# An antibody Fv against the S subunit of a type I restriction enzyme

The starting design is an antibody Fv set against the S subunit of a bacterial type I restriction enzyme. All structures and binding effects here are computed predictions, not measurements.

Target sequence: MGDVQALRKALSAGIDQRHHYLAVQLDYETSEHAGAGGMFQVISLEDEDGKDFTHLVDQGQHYASLDELKDDIASALKVEAGQVELEVV

Starting design: VH: QVQLQQSGAEVKKPGESLKISCKGSGYSFTGYFIGWVRQMPGKGLEWMGIIFPGNGVTRYSPSFQGQVTISADKSISTAYMQWSSLKASDTAMYYCARVTVLRSISDYSSYLFLLDIWGQGTMVTVSS VL: DIQMTQSPSTLSASVGDRVTITCRASQSIGSRLAWYQQKPGKAPKLLIYQASILQSGVPSRFSGSESGTEFTLTISSLQPDDFATYYCQQDDSWPTTFGQGTKLEIK

Backbone model:
């Protein structure tokens, strides 16, 4: 239990070990129409409280996979990709 | 620092082949289209064709179908335009541009077709 | 192909003037029109898309409007930096096409 409190103090000091849970809306239709079939663009990105994080991604980019999108989000948040969890809504 | 850097000016004779390049940097090259625009001396802009480097799908304006070849090498983030036999009428400035197609937020039923980043141009002169 | 006809071909104006450039489509294109600015020796620059939406970083003195197949670019108070050639582009139908250009010159 003492180690848990030390970890919490480290997180308060800017060492973030927590996961980021984000809901993402995807647009496959625009990619198909443009000739980038099988790919998608991001319509919106929100956290569990409905806060908008769409600015973390370039909505004009056609992504080939959720892993590619997760990597970009993690980079924008300055965390590891394993710390980002996406739910397609 | 999103940019498109084009190859240098070319002076050629009729009948010669030519390949010019357009290198993208500062963005996901395979996540966007690259388009090509011709501008003849003292004239306006002419659409030539488009490629999606992510999958290699190309499409040409009818006026340029069979006249040029558009290609890309995604491993070096570079698009190309190529002539097998140049004509004097090919004398022009050639631009590449990043083309974005996305759904409009203000009119959700329409698509935006944006040439938002342009290369500096490659001047090609063909004379005997 | 959809033809885009610009008028006038050349426009002379003074700093501070309100100027209007017109582009007409040969058929209905909805609002799928963009405007570009090109200065001598430079690549074109996107100003307006979807007929009336300003690209990021474009001064608010630029505006676009539409009526039927006629589209208008307006500069409310001309600045020295605005002397250039302007092109419209339809993005409704393949192939995308440009107008022939309007050269805006200092009077």
């Amino acid at each position: 239990m003492g180690d848990v409190q030390a970890l919490r103090k480290a997180l308060s000091a800017g060492i973030d070990q927590r996961h980021h849970y984000l809901a993402v809306q995807l647009d496959y239709e625009t990619s198909e129409h443009a000739g980038a079939g099988g790919m998608f663009q991001v319509i919106s990105l929100e956290d569990e409280d409905g806060k908008d994080f769409t600015h973390l991604v370039d909505q004009g980019q056609h992504y080939a996979s959720l892993d590619e999108l997760k990597d970009d989000i993690a980079s924008a948040l300055k965390v590891e990709a394993g710390q980002v969890e996406l739910e397609v809504v | 620092q999103v940019q498109l850097q084009q190859s240098g000016a070319e002076v050629k004779k009729p009948g010669e082949s030519l390949k010019i390049s357009c290198k993208g940097s500062g963005y996901s090259f395979t996540g966007y289209f690259i388009g090509w625009v011709r501008q003849m001396p003292g004239k306006g802009l002419e659409w030539m064709g488009i490629i999606f480097p992510g999958n290699g799908v190309t499409r040409y304006s009818p006026s340029f179908q069979g006249q040029v070849t558009i290609s890309a090498d995604k491993s070096i983030s570079t698009a190309y335009m190529q002539w097998s036999s140049l004509k004097a009428s090919d004398t022009a400035m050639y631009y590449c541009a990043r083309v974005t197609v996305l759904r409009s937020i203000s009119d959700y039923s329409s698509y935006l077709f944006l040439l938002d980043i342009w290369g500096q141009g490659t001047m090609v002169t063909v004379s005997s | 192909d959809i033809q885009m006809t610009q008028s006038p071909s050349t426009l002379s104006a003074s700093v501070g003037d309100r100027v209007t450039i017109t582009c007409r489509a040969s058929q209905s294109i909805g609002s799928r029109l963009a405007w570009y600015q090109q200065k001598p020796g430079k690549a074109p620059k996107l100003l307006i898309y979807q007929a009336s939406i300003l690209q990021s970083g474009v001064p608010s003195r630029f505006s676009g409007s539409e009526s039927g197949t006629e589209f208008t670019l307006t500069i409310s108070s001309l600045q020295p930096d605005d002397f250039a050639t302007y092109y419209c582009q339809q993005d409704d139908s393949w192939p995308t096409t440009f107008g022939q250009g309007t050269k805006l010159e200092i009077k």

Numbering is sequential along each chain. In CDR-H1, VH S28, G31 and Y32 meet the target loop from D58 to H62. VH F33, F52 and N55 gather around target A34 to A36. From CDR-H3, VH V101 and Y111 rest on the target helix bearing T30, H33 and A34, while VH R103 reaches target D27 and E29.

Each trial alters the template, meaning the best design so far, and only improvements are carried forward.

## CDR-H3 and the CDR-H1 edge

Problem 1. What follows from V to I at VH position 101, together with S to I at VH position 106? V101 touches target A34 and hydrogen-bonds through its backbone to Q41; S106 has no lasting contact.

Solution. Predicted affinity rises sharply, and both mutations enter the template. I101 keeps those contacts and adds a backbone hydrogen bond to target H62, while I106 finds no steady partner. A snugger fit at 101 is plausible, but neither mutation is tested alone.

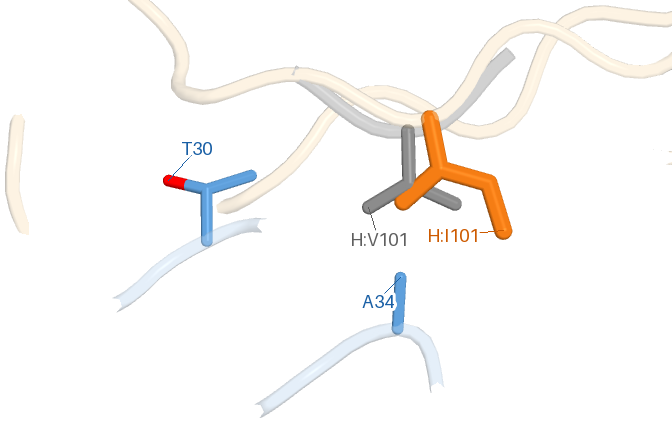
V to I at VH position 101 near target T30 and A34, with the old side chain gray, the new one orange and target residues blue. These views use one predicted model apiece and draw its polar contacts as dashes; the text follows the consensus of the predictions, so the two can differ.

Problem 2. VH R103 forms salt bridges with target D27 and E29 and a hydrogen bond with T30. What does R to G at position 103 do?

Solution. Predicted affinity falls steeply. The Fv cannot be placed reliably, probably because glycine offers the acidic pair neither charge nor reach.

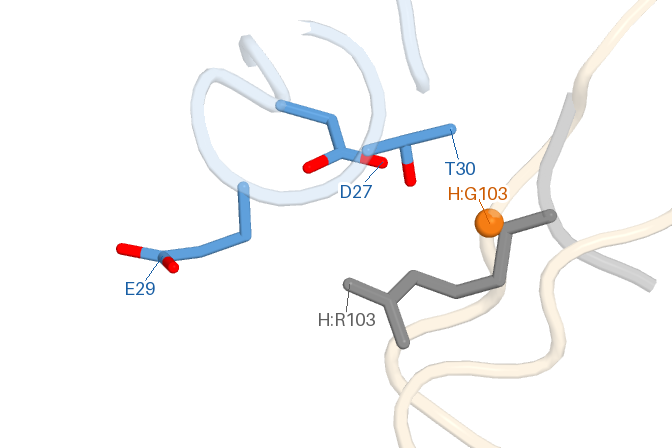
R to G at VH position 103, with target D27, E29 and T30.

Problem 3. VH S28 touches and hydrogen-bonds to target Q61, and VH Y111 lies against target T30 and H33. What about S to Q at position 28 plus Y to D at position 111?

Solution. The pair is far inferior by the score, and its binding mode is uncertain. Aspartate near target E29 may be repelled, but either mutation could be responsible.

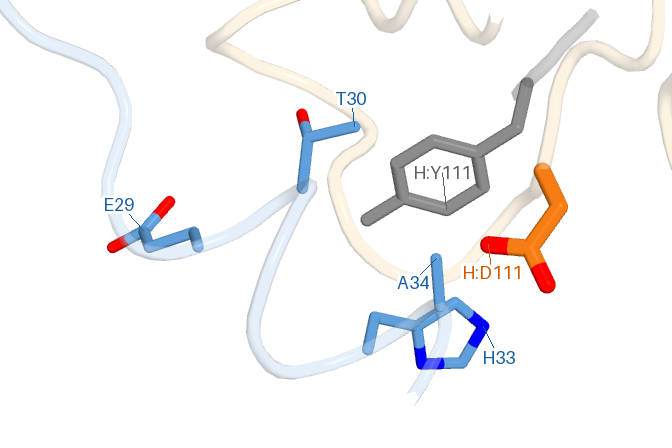
Y to D at VH position 111, with target E29, T30, H33 and A34.

Problem 4. How does S to L at VH position 28 fare, replacing the serine that bonds to target Q61?

Solution. The variant is predicted to bind much more weakly, and no dependable complex emerges. Leucine's side chain cannot hydrogen-bond and may be too bulky for this polar edge.

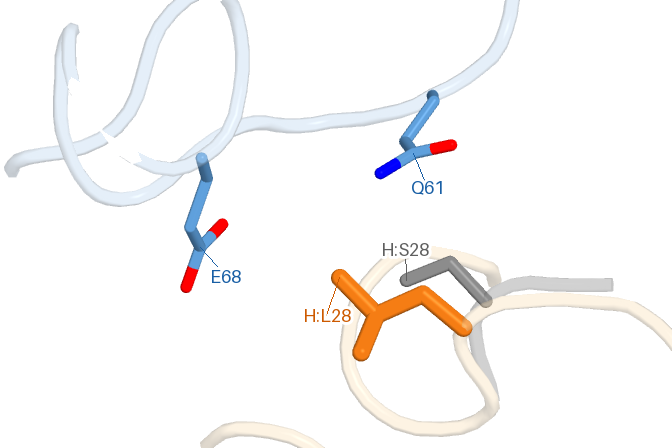
S to L at VH position 28, with target Q61 and E68.

Problem 5. VH V99 has no steady hold on the target. Does V to L at position 99 matter?

Solution. Predicted affinity falls. L99 also lacks a partner, but VH F33 loses contact with target H62, suggesting that the larger side chain disturbs its neighbours.

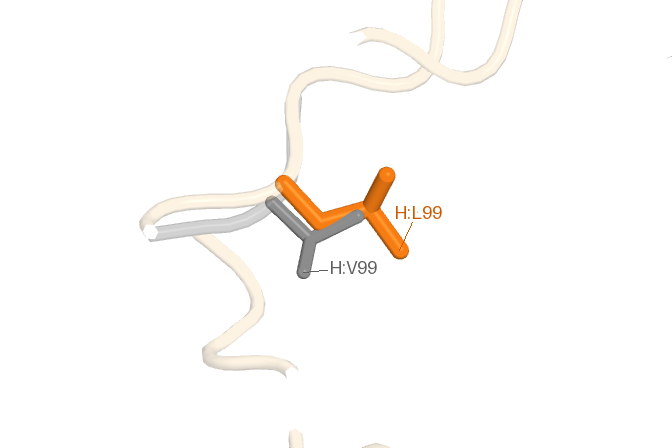
V to L at VH position 99, with no target residue close enough to draw.

Problem 6. What happens with Y to A at VH position 111, where the ring meets target T30 and H33?

Solution. Predicted affinity falls a long way, and the docking becomes uncertain. A methyl group probably covers too little of the helix.

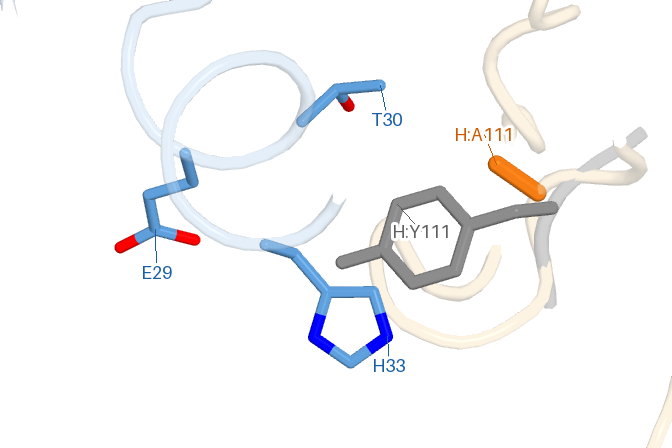
Y to A at VH position 111, with target E29, T30 and H33.

## The target's loops and acidic pair

Problem 7. VH Y32 rests on target G60 and Q61 and hydrogen-bonds to D58 and the Q61 backbone. What comes of Y to M at position 32?

Solution. Predicted affinity is about level, so the template keeps tyrosine. M32 retains the packing without the hydrogen bonds, and VH L102 now meets target G60. Packing may matter more here than those bonds.

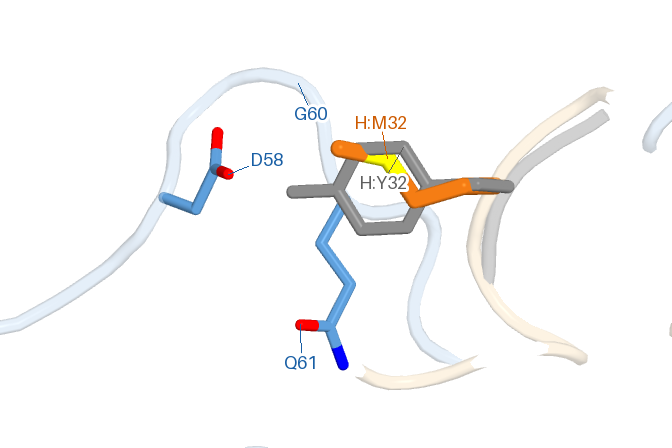
Y to M at VH position 32, with target D58, G60 and Q61.

Problem 8. VH N55 hydrogen-bonds to the backbone of target G35. How does N to T at position 55 compare?

Solution. It is far inferior by the score, with no trustworthy placement. Threonine is polar too, but being shorter and branched, it probably cannot make the same bond.

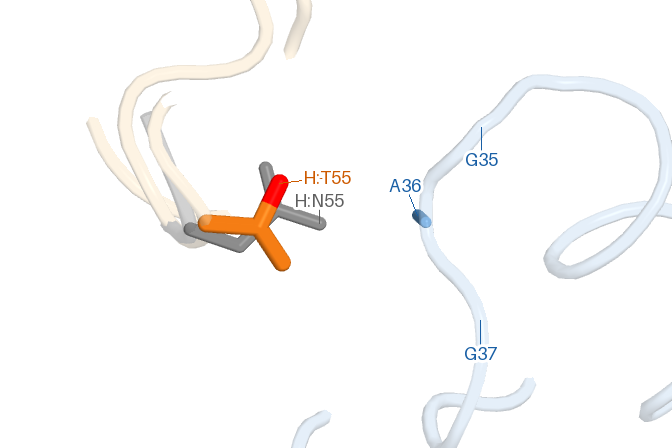
N to T at VH position 55, with target G35, A36 and G37.

Problem 9. What about R to N at VH position 103, the partner of target D27, E29 and T30?

Solution. Much weaker binding is predicted, and the complex is poorly defined. Taken with glycine, this suggests that the site needs length and positive charge, which polarity alone cannot replace.

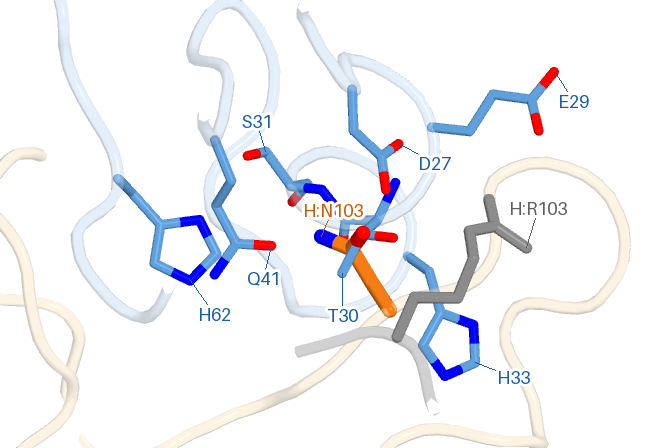
R to N at VH position 103, laid onto the template's pose, with target residues including D27, E29 and T30.

Problem 10. VH T100 only grazes target G60. What does T to L at position 100 bring?

Solution. Predicted affinity rises, and L100 joins the template. It makes no steady target contact, and VH S28 loses its packing against target Q61, so the contacts do not explain the gain.

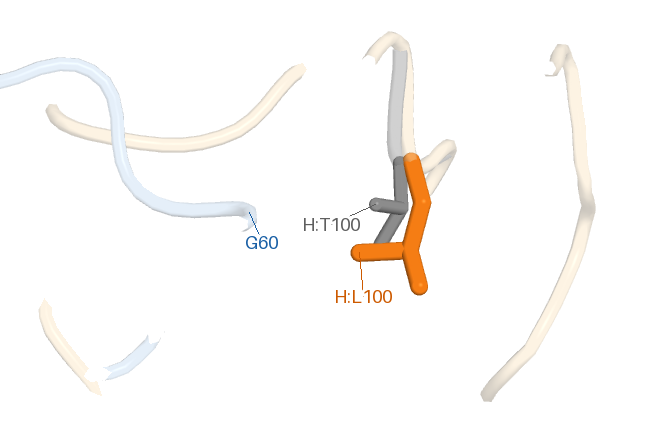
T to L at VH position 100, with target G60.

## Around the target helix and H62

Problem 11. With the VH Y111 ring lying on target T30 and H33, how does Y to L at position 111 fare?

Solution. The design is predicted to bind more weakly. Leucine keeps T30 but loses H33, so spanning both seems to take a broader side chain.

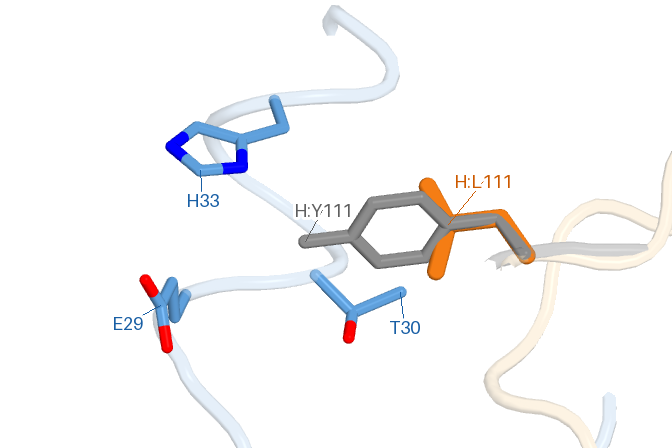
Y to L at VH position 111, with target E29, T30 and H33.

Problem 12. VH F52 nestles against target A36, M39 and H62. What follows from F to T at position 52?

Solution. Predicted affinity falls. T52 reaches only A36, and VH F33 comes away from target G35. The smaller side chain probably leaves this patch underfilled.

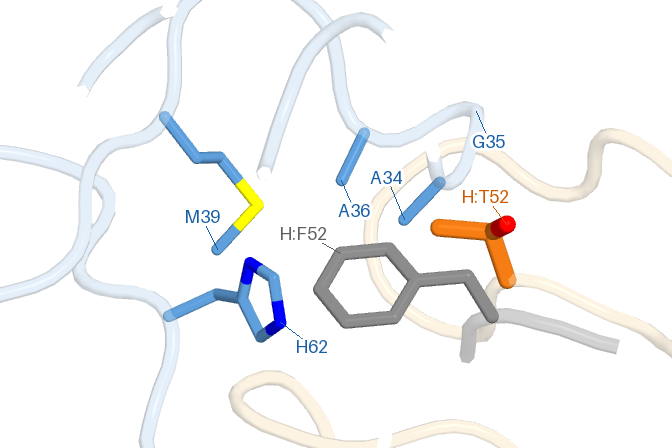
F to T at VH position 52, with target A34, G35, A36, M39 and H62.

Problem 13. VH G31 hydrogen-bonds to target H62, backbone to backbone. What does G to Q at position 31 do?

Solution. The result is inferior by the score. Yet Q31 keeps that bond, touches target Q61 and H62, and hydrogen-bonds to Q61 and E68. VH Y32 gains a bond to Q61, while VH I101 loses its bond to H62. Backbone strain or the cost of burying polar groups may outweigh the additions.

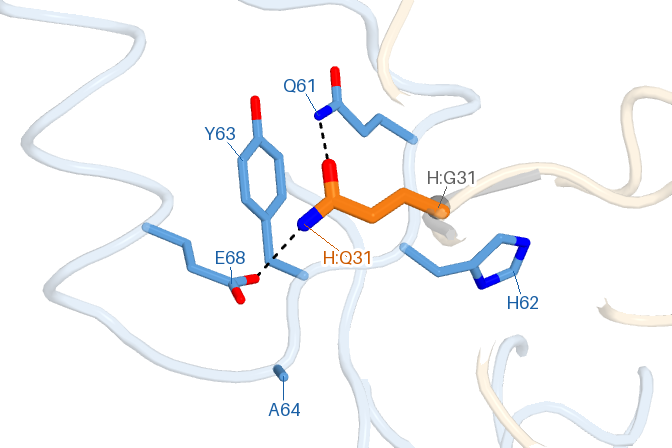
G to Q at VH position 31, with target residues including Q61, H62 and E68.

Problem 14. What about Y to S at VH position 111, over target T30 and H33?

Solution. Weaker binding is predicted. Serine merely brushes T30, VH R103 loses its hydrogen bond to that residue, and VH F33 leaves target G35. A hydroxyl apparently cannot stand in for the ring.

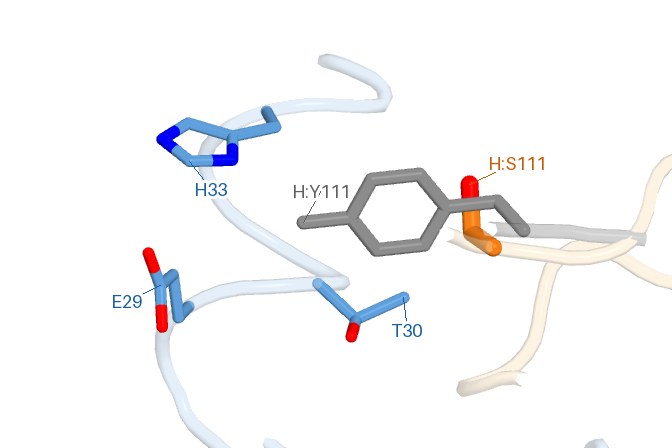
Y to S at VH position 111, with target E29, T30 and H33.

Problem 15. VH I101 sits on target A34, and its backbone bonds to Q41 and H62. How does I to T at position 101 compare?

Solution. Predicted affinity falls, although threonine keeps these contacts and adds a hydrogen bond to H62. VH F33 loses its contact with that histidine. The site seems to prefer nonpolar bulk.

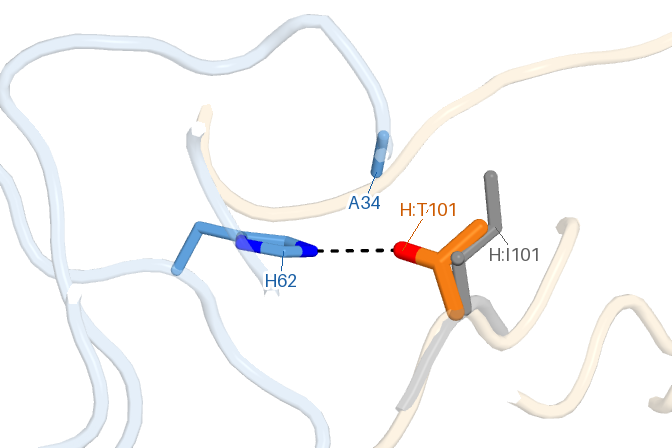
I to T at VH position 101, with target A34 and H62.

Problem 16. And I to D at VH position 101, amid the same target A34, Q41 and H62?

Solution. This variant is far inferior by the score and yields no convincing complex. Burying a charge against alanine is probably costly.

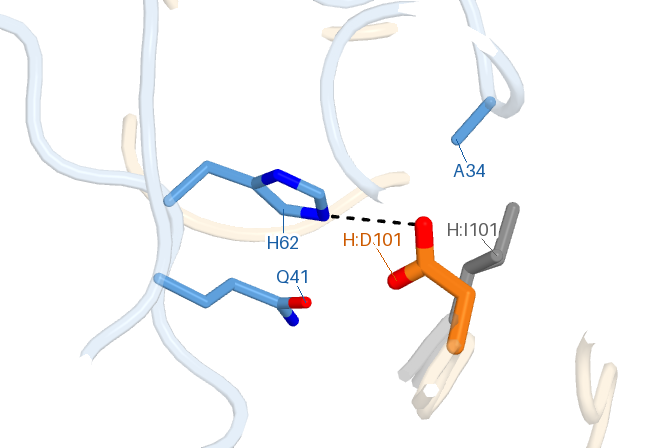
I to D at VH position 101, with target A34, Q41 and H62.

## The periphery in CDR-H3 and CDR-L3

Problem 17. VH Y108 makes no persistent target contact. What does Y to S at position 108 change?

Solution. Predicted affinity is essentially unchanged, and the template stays. S108 is likewise unengaged, though VH S28 regains its packing against target Q61. This ring appears to contribute little.

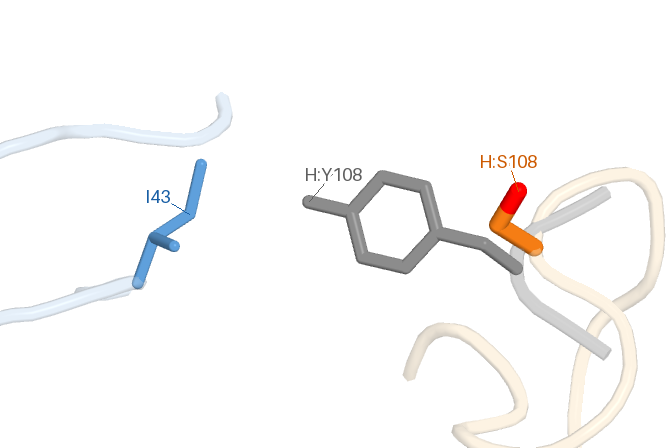
Y to S at VH position 108, with target I43.

Problem 18. VL P95 also lacks a steady target partner. What does P to T at position 95 change?

Solution. The design is predicted to bind more tightly, and T95 is kept. It makes no lasting contact itself, but VL W94 now meets target H33 and VH R59 bonds to the target A34 backbone, while VH I101 loses its bond to target H62. Removing proline may let CDR-L3 and its neighbours settle closer.

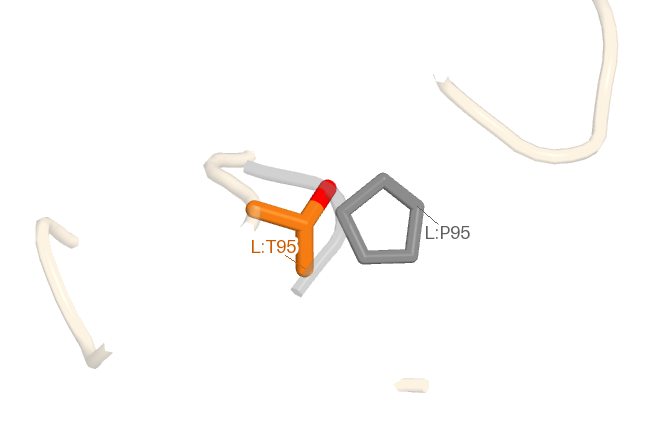
P to T at VL position 95, with no target residue close enough to draw.

## The whole interface

The best design carries VH L100, I101 and I106 with VL T95. Its predicted affinity is far above that of the start, and its interface is modelled with confidence.

Final design: VH: QVQLQQSGAEVKKPGESLKISCKGSGYSFTGYFIGWVRQMPGKGLEWMGIIFPGNGVTRYSPSFQGQVTISADKSISTAYMQWSSLKASDTAMYYCARVLILRSIIDYSSYLFLLDIWGQGTMVTVSS VL: DIQMTQSPSTLSASVGDRVTITCRASQSIGSRLAWYQQKPGKAPKLLIYQASILQSGVPSRFSGSESGTEFTLTISSLQPDDFATYYCQQDDSWTTTFGQGTKLEIK

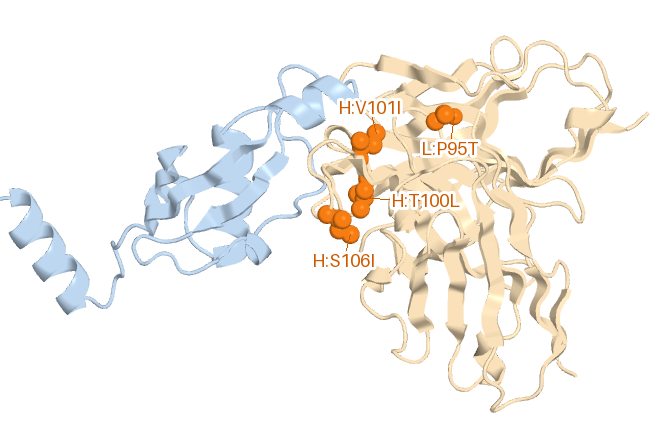
The final complex, with the target pale blue, the binder pale orange and side chains that differ from the start as orange spheres.

What does this target want? The predictions favor a long, positive side chain at VH 103 for target D27 and E29, and aromatic rings at VH 111 for T30 and H33 and at VH 52 for A36, M39 and H62. They favor nonpolar isoleucine at VH 101 against target A34, and asparagine at VH 55 for the G35 backbone. VH F33 and VL W94 add further packing around target A34, and VH 32 accepts tyrosine or methionine. VH L100 and VL T95 help without steady contacts of their own.

The predictions argue against shrinking VH R103, Y111 or F52, putting polarity or charge at VH 101, placing threonine at VH 55, and enlarging VH S28, G31 or V99. Extra hydrogen bonds alone do not ensure higher predicted affinity.